Interviewer: What surface of the target, a DUF982 domain-containing protein from Phyllobacteriaceae, does this nanobody cover?

The target sequence is MPLKPRQPATAPERIVAVAVRFKGLTVTLPAPARHGDVLHPLHDFTGCVLGGEDQGFLTSTGRFVDRKHAVDIARAAGQIETPRWPPDLYSEDLW

The starting nanobody is EVQLVESGGGVVQPGGSLRLSCVASRITYGIDAMAWYRQTPGNQRDWLATINSSGNTFYADSVKGRFTVSRDNAKNTVYLQMNSLRPEDTALYYCRDIGGGYWGQGTLVTVSS

Predicted structure:
Amino acid sequence: MPLKPRQPATAPERIVAVAVRFKGLTVTLPAPARHGDVLHPLHDFTGCVLGGEDQGFLTSTGRFVDRKHAVDIARAAGQIETPRWPPDLYSEDLW
Amino acid sequence: EVQLVESGGGVVQPGGSLRLSCVASRITYGIDAMAWYRQTPGNQRDWLATINSSGNTFYADSVKGRFTVSRDNAKNTVYLQMNSLRPEDTALYYCRDIGGGYWGQGTLVTVSS
């Protein structure tokens, strides 16, 4: 696990967009886009099928988090109380 | 390319039962969260049930106790067991891969005497 620098006190991190992780890249579209809006063209262009931990969200600090970790961030930021389909966050929970 | 193919729709009498199947072809990452929806003409698709990757199930109030969603990961298949069917359950039924955003083409269920 890489060492993470100490972060200064700032506004709470929040979920801002859908994202997928592809070959070390974070591919994202702004709200109100959903994962299909990223996954379909990416599949059409590359042939790759991305699921599981490669589907997630972009946070306000610019990092990618998968659907499971995204629940904690969204809850802590007050964006949701409980996801519709635990333990994962879906864009339908947010917009 | 991912495809979702629903089957098992048909005509059934009120009080009857029907089992729908949804086969996900060409998915190599396994089934993520899968959901069932239904649609009547002129209306939005209504969510009915979801089964997540962990096997937890969730139901709309309108079908709780009557419908059961299940999965067979070895076959990349999700099922909807529909019991105690009513005329208002008549609709086109769709499965959806929630994670990937894919929809099937639908299977028609008609509940009629």

Designer: It spans a histidine-bearing helix, a glycine-rich loop and a loop rich in prolines and aromatics. Every structure and binding effect here is computed, not measured. Numbering runs sequentially along each chain, not by an antibody scheme. Each step modifies the parent sequence, meaning the best design so far.

Interviewer: The first step makes two substitutions in the binder's CDR3, G99K and Y102R. What happens?

Designer: The modelled interface deteriorates sharply. In the parent, the G99 backbone hydrogen-bonds to target R67 and Y102 rests against target H40, but the variant has no reliable placement. Added bulk or positive charge near R67 could be responsible.

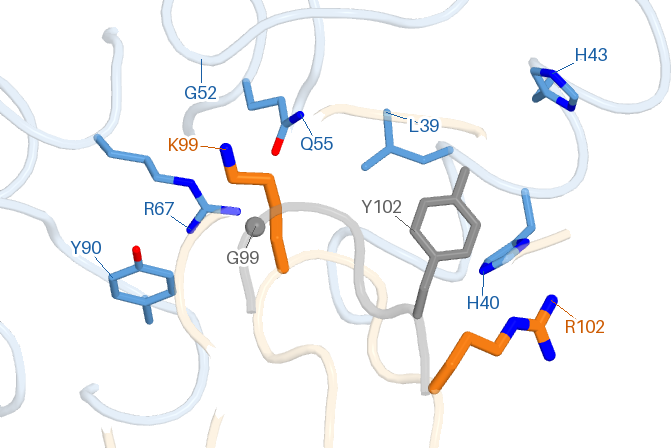
G99K and Y102R near target H40, H43 and R67, with old side chains gray, new ones orange and target residues blue. Each close-up shows one of several predicted models, with close polar atoms joined by dashes; the text goes by what most predictions agree on, which may be fewer bonds.

Interviewer: What about T50S in CDR2 with R96N in CDR3?

Designer: Predicted affinity falls, and the pose becomes uncertain. T50 both packs against and hydrogen-bonds to target W85, while R96 forms a salt bridge with target E92. Serine offers less packing surface and asparagine has no charge, so either could matter.

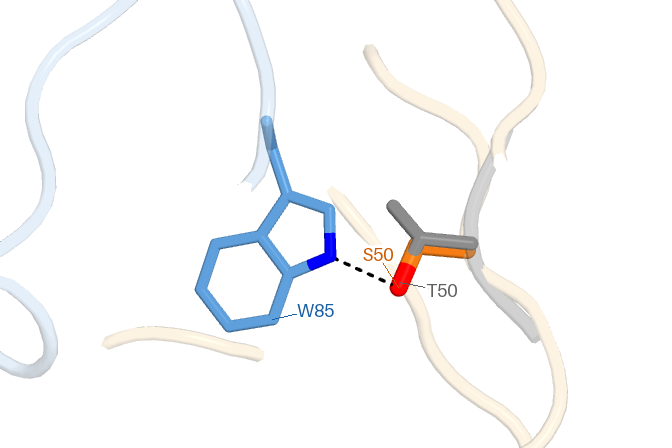
T50S beside target W85.

Interviewer: And T50V with I98L in CDR3?

Designer: That gives a predicted gain, and both enter the parent sequence. V50 gives up the hydrogen bond but still touches target W85, and L98, like isoleucine, lies against W85 and Y90. Binder A33 slips away from Y90, while the G100 backbone gains a hydrogen bond to target H40. Nonpolar packing plausibly suits these rings, though the credit is shared.

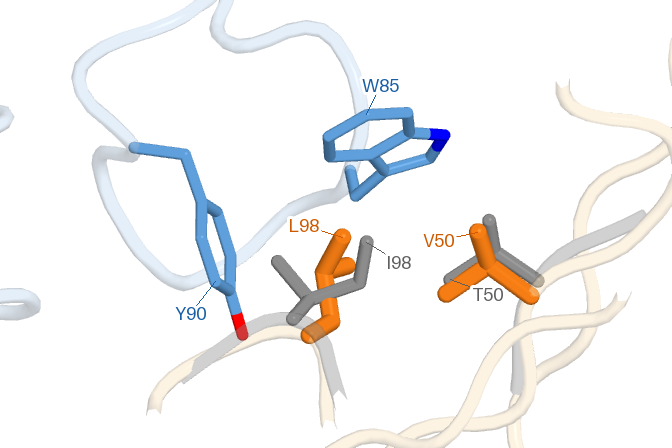
T50V and I98L beside target W85 and Y90.

Interviewer: How does A33P in CDR1 fare with V50T?

Designer: It underperforms badly in silico. A33 only grazes target Y90 and V50 packs against W85; the variant finds no dependable pose. Threonine is compatible with the starting pose, so I suspect proline's backbone constraint.

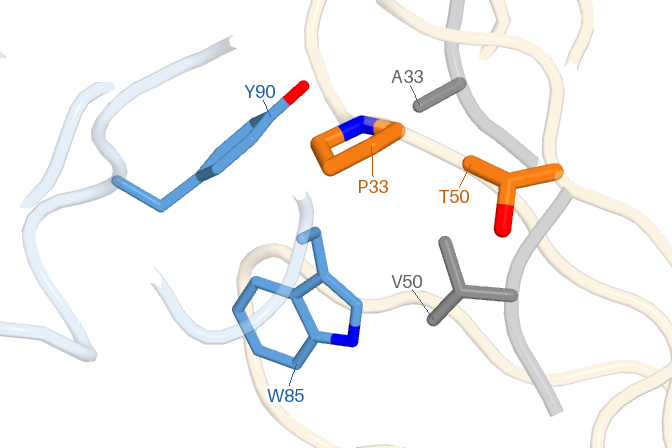
A33P and V50T near target W85 and Y90.

Interviewer: What does Y102Q do alone?

Designer: Predicted affinity falls steeply. The tyrosine that leans on target H40 is gone, and the binder cannot be placed with confidence. This suggests that a flexible amide replaces a ring poorly against that histidine.

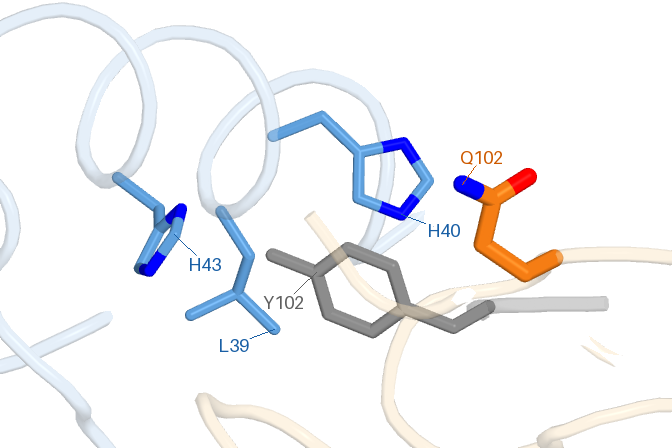
Y102Q near target L39, H40 and H43.

Interviewer: Next come F58Y in CDR2 and G100V in CDR3.

Designer: They bring a large predicted loss, with no trustworthy pose. In the parent, F58 covers target W85 and P86, and the G100 backbone bonds to H40. Valine may crowd that close approach, but the added hydroxyl at 58 cannot be excluded.

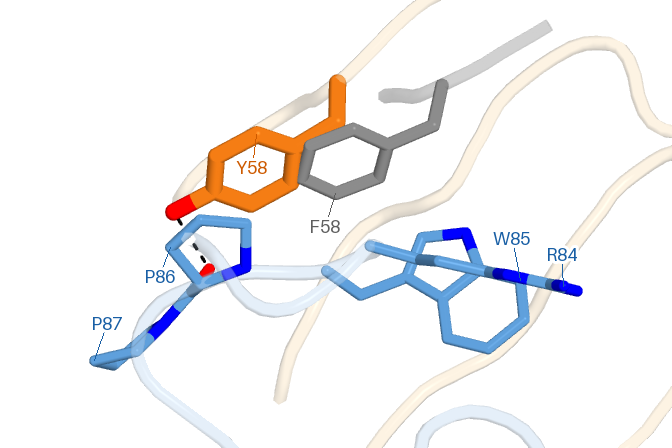
F58Y near target W85 and P86.

Interviewer: What follows from Y29F in CDR1?

Designer: The modelled interface improves, so F29 is kept. Y29 touches target V49 and G51, whereas phenylalanine makes no lasting contact, and binder V2 also leaves V49. The contacts do not explain this gain.

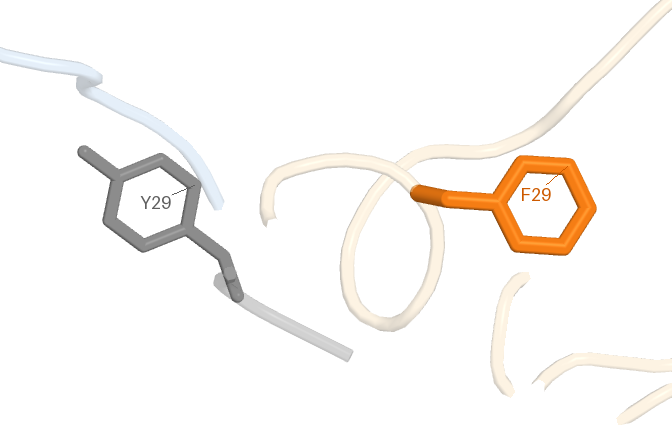
Y29F, with the earlier binder overlaid on the variant's pose and no target residue near enough to draw.

Interviewer: And L98F in CDR3?

Designer: Predicted affinity drops heavily. Leucine nestles against target W85 and Y90, while phenylalanine leaves the pose unresolved. Its rigid, larger ring probably does not fit that space.

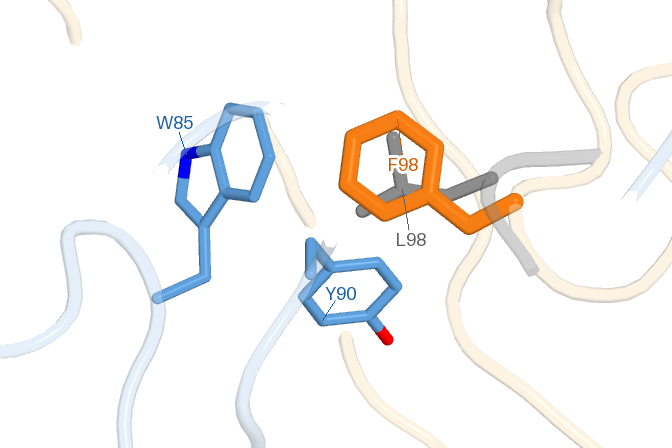
L98F beside target W85 and Y90, with the variant overlaid on the earlier design's pose.

Interviewer: The next step pairs A33I in CDR1 with G101S in CDR3.

Designer: The modelled interface deteriorates markedly. I33 packs against target Y90, which alanine only skims, and S101 brushes G36 as well as the H40 that glycine grazes. Nothing there accounts for the loss; more contact is not automatically better.

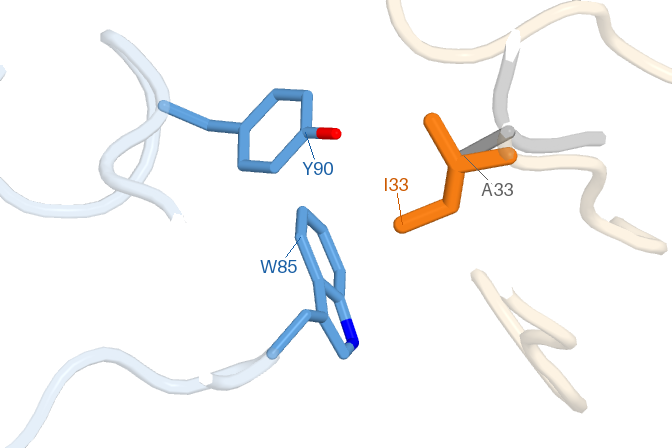
A33I near target W85 and Y90.

Interviewer: What about R26I in CDR1?

Designer: It outperforms the parent in silico and is carried forward. Arginine has no stable partner on the target, but I26 packs against V49, and neighboring binder I27 joins it. A branched hydrocarbon seems to suit that valine better than a long, charged chain.

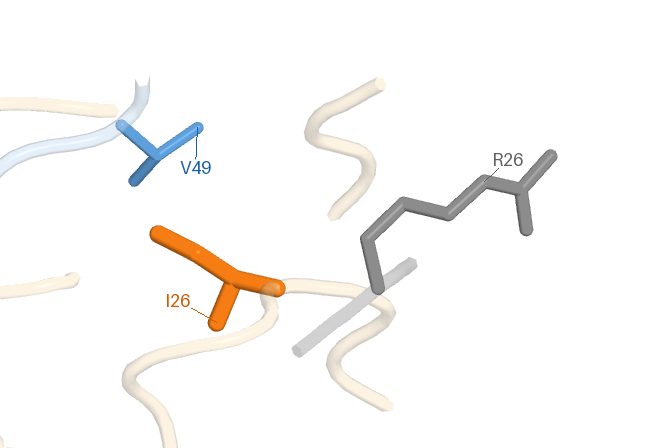
R26I beside target V49.

Interviewer: How do G101D and Y102W in CDR3 turn out?

Designer: Predicted affinity rises, and both join the parent sequence. Position 101, whose backbone by now bonds to target H40, keeps that bond and adds packing against G36. W102 reaches H43 as well as H40, probably through its broader ring. Binder N52 also regains a hydrogen bond to the target P86 backbone. Neither substitution is isolated.

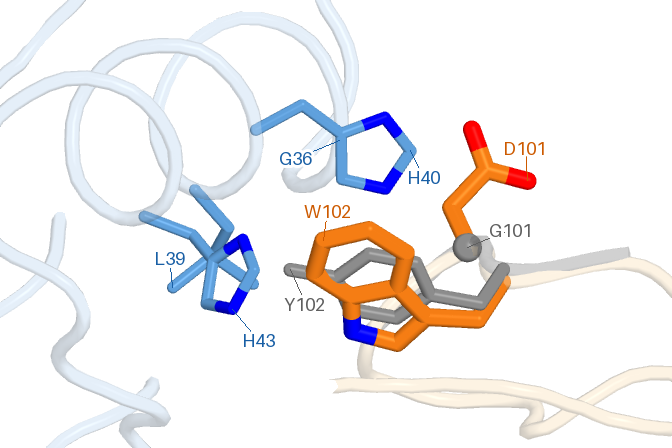
G101D and Y102W beside target G36, H40 and H43.

Interviewer: Suppose L98I and W102Y restore two starting residues.

Designer: The result is a predicted loss. I98 still meets target W85 and Y90, but Y102 touches only H40, giving up H43. That fits a benefit from tryptophan's reach, although leucine's shape may also count.

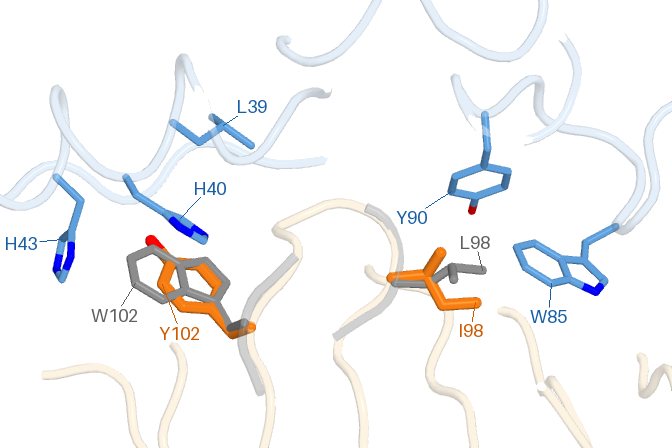
L98I and W102Y near target H40, H43, W85 and Y90.

Interviewer: And G100P with W102Q?

Designer: The pair underperforms by a wide margin in silico. The backbone hydrogen bond at 100 moves from target H40 to G36, and binder D101 stops packing on G36. Q102 touches and hydrogen-bonds to H40 but misses H43. The new bonds apparently cannot make up for a shifted loop and a missing ring.

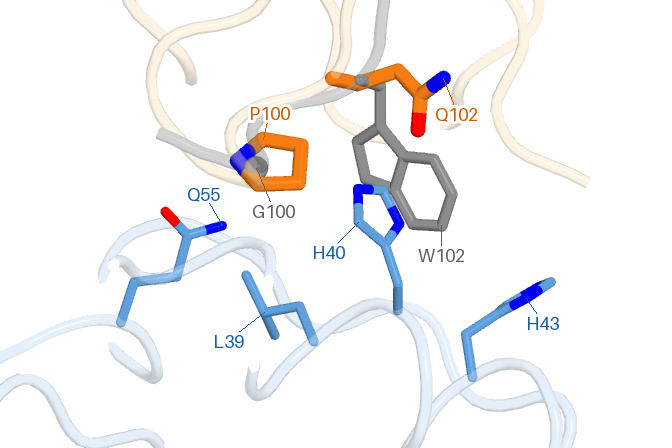
G100P and W102Q near target L39, H40 and H43.

Interviewer: What does I31T do in CDR1?

Designer: Predicted affinity is essentially unchanged, so the parent stands. Isoleucine only brushes target G51 and G52, and threonine has no persistent contact. There seems to be little to lose here.

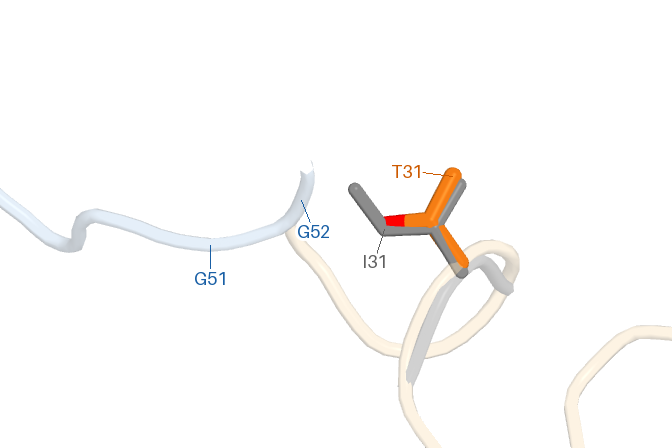
I31T near target G51 and G52.

Interviewer: What about R96Q with D101E in CDR3?

Designer: The modelled interface holds level, and neither is adopted. Q96 loses the salt bridge to target E92. E101 keeps the contacts with G36 and H40, adds packing against R34 and hydrogen-bonds to the G36 backbone, but sits near the like-charged E92. Gains and losses may cancel, or the salt bridge may matter little.

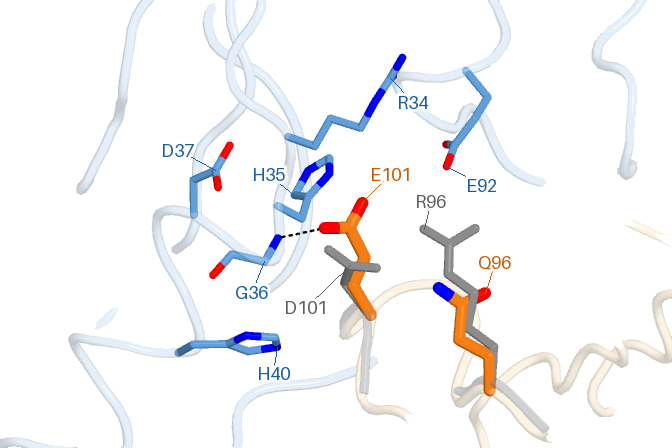
R96Q and D101E near target R34, G36, H40 and E92.

Interviewer: Now T28P in CDR1 comes with F58Y in CDR2.

Designer: Predicted affinity falls. P28 grazes target V49 and G51 as threonine does, and Y58 preserves the packing on W85 and P86. However, binder I26 and I27 both leave V49, so proline may be reshaping CDR1, though tyrosine is not cleared.

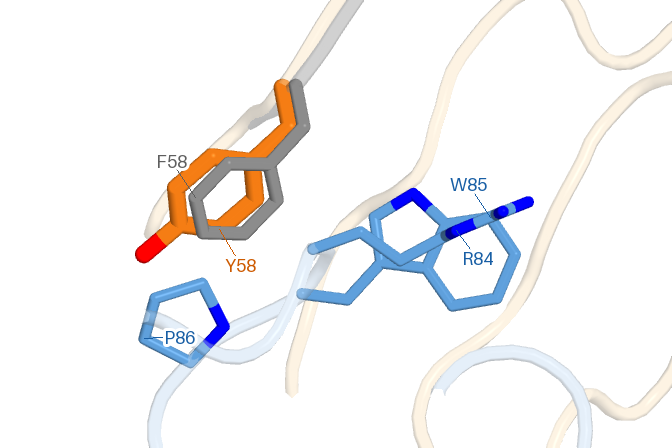
T28P and F58Y are paired here, with F58Y shown beside target W85 and P86.

Interviewer: How about L98R and D101L in CDR3?

Designer: A severe predicted loss follows, with no credible pose. Arginine puts a long, charged chain where leucine meets target W85 and Y90. L101 replaces the aspartate lying against G36 and bonded through its backbone to H40. Either could be disruptive.

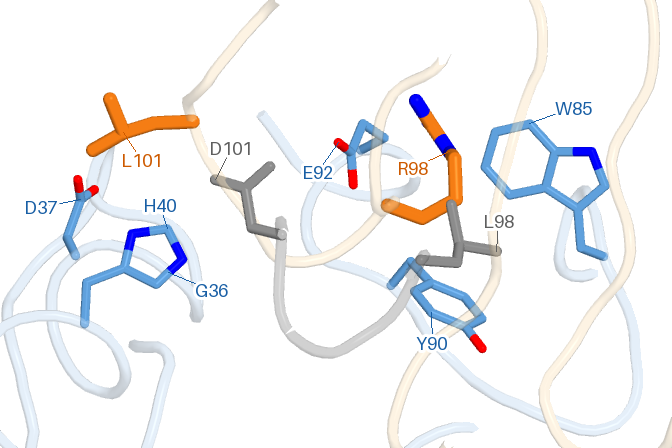
L98R and D101L near target G36, H40, W85 and Y90.

Interviewer: What does F58D do in CDR2?

Designer: The modelled interface deteriorates. Aspartate does not hold phenylalanine's contacts with target W85 and P86. Binder N52 also loses its bond to P86, and D101 its packing on G36. A short, charged group appears ill suited to these rings.

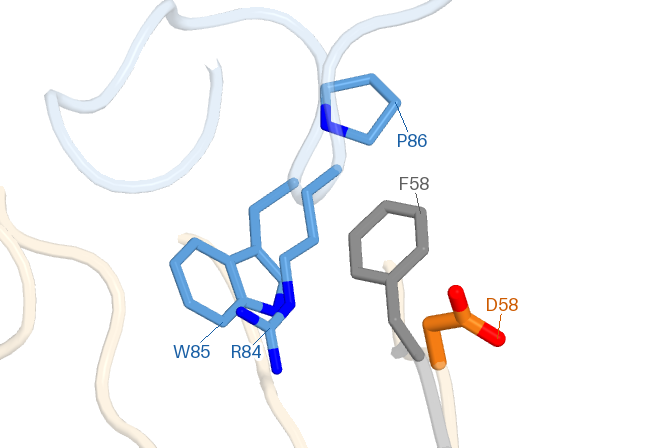
F58D near target R84, W85 and P86.

Interviewer: And F58V?

Designer: It performs about the same in silico, and the parent is retained. Valine keeps contact with target W85, though the P86 packing and the N52 hydrogen bond disappear. Set beside aspartate, this suggests that nonpolar contact with W85 matters more than aromaticity.

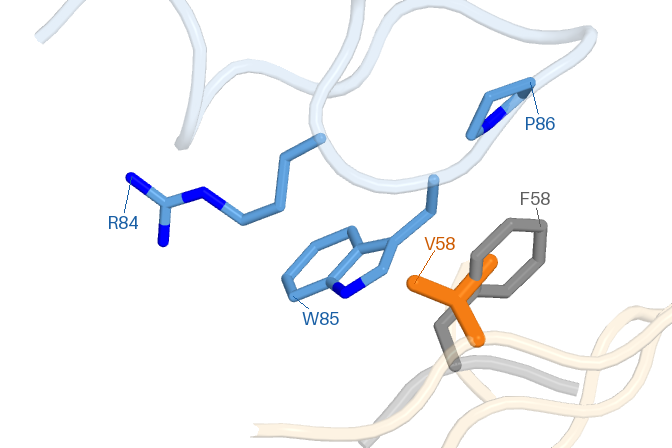
F58V near target R84, W85 and P86.

Interviewer: Which design comes out best overall?

Designer: The one carrying R26I, Y29F, T50V, I98L, G101D and Y102W. It far outperforms the start in silico, and its interface is modelled with confidence.

Its sequence is EVQLVESGGGVVQPGGSLRLSCVASIITFGIDAMAWYRQTPGNQRDWLAVINSSGNTFYADSVKGRFTVSRDNAKNTVYLQMNSLRPEDTALYYCRDLGGDWWGQGTLVTVSS

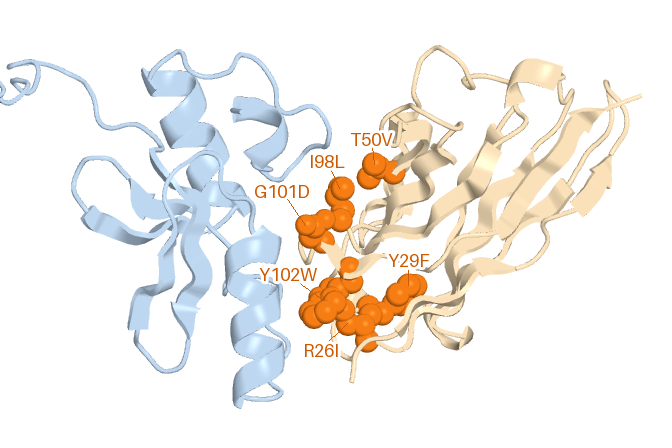
The whole final complex, with the target pale blue, the binder pale orange and side chains that differ from the start as orange spheres.

Interviewer: So what does this target want from a binder?

Designer: The predictions favor nonpolar cover for target W85, P86 and Y90, supplied by binder W47, V50, F58 and L98. Position 98 does best with a medium aliphatic chain, while 58 accepts phenylalanine or valine. Along the target's helix, they favor a broad aromatic at 102 spanning H40 and H43, with aspartate at 101 against G36. Glycines at 99 and 100 offer backbone hydrogen bonds to target R67 and H40. Isoleucines at 26 and 27 cover target V49, while R96 pairs with E92 but may be replaceable.

They disfavor phenylalanine at 98, aspartate at 58 and glutamine at 102. With less certainty, because these come from paired substitutions, they also argue against arginine at 98, replacing the glycines at 99 and 100, proline at 28 or 33, and extra bulk at 33.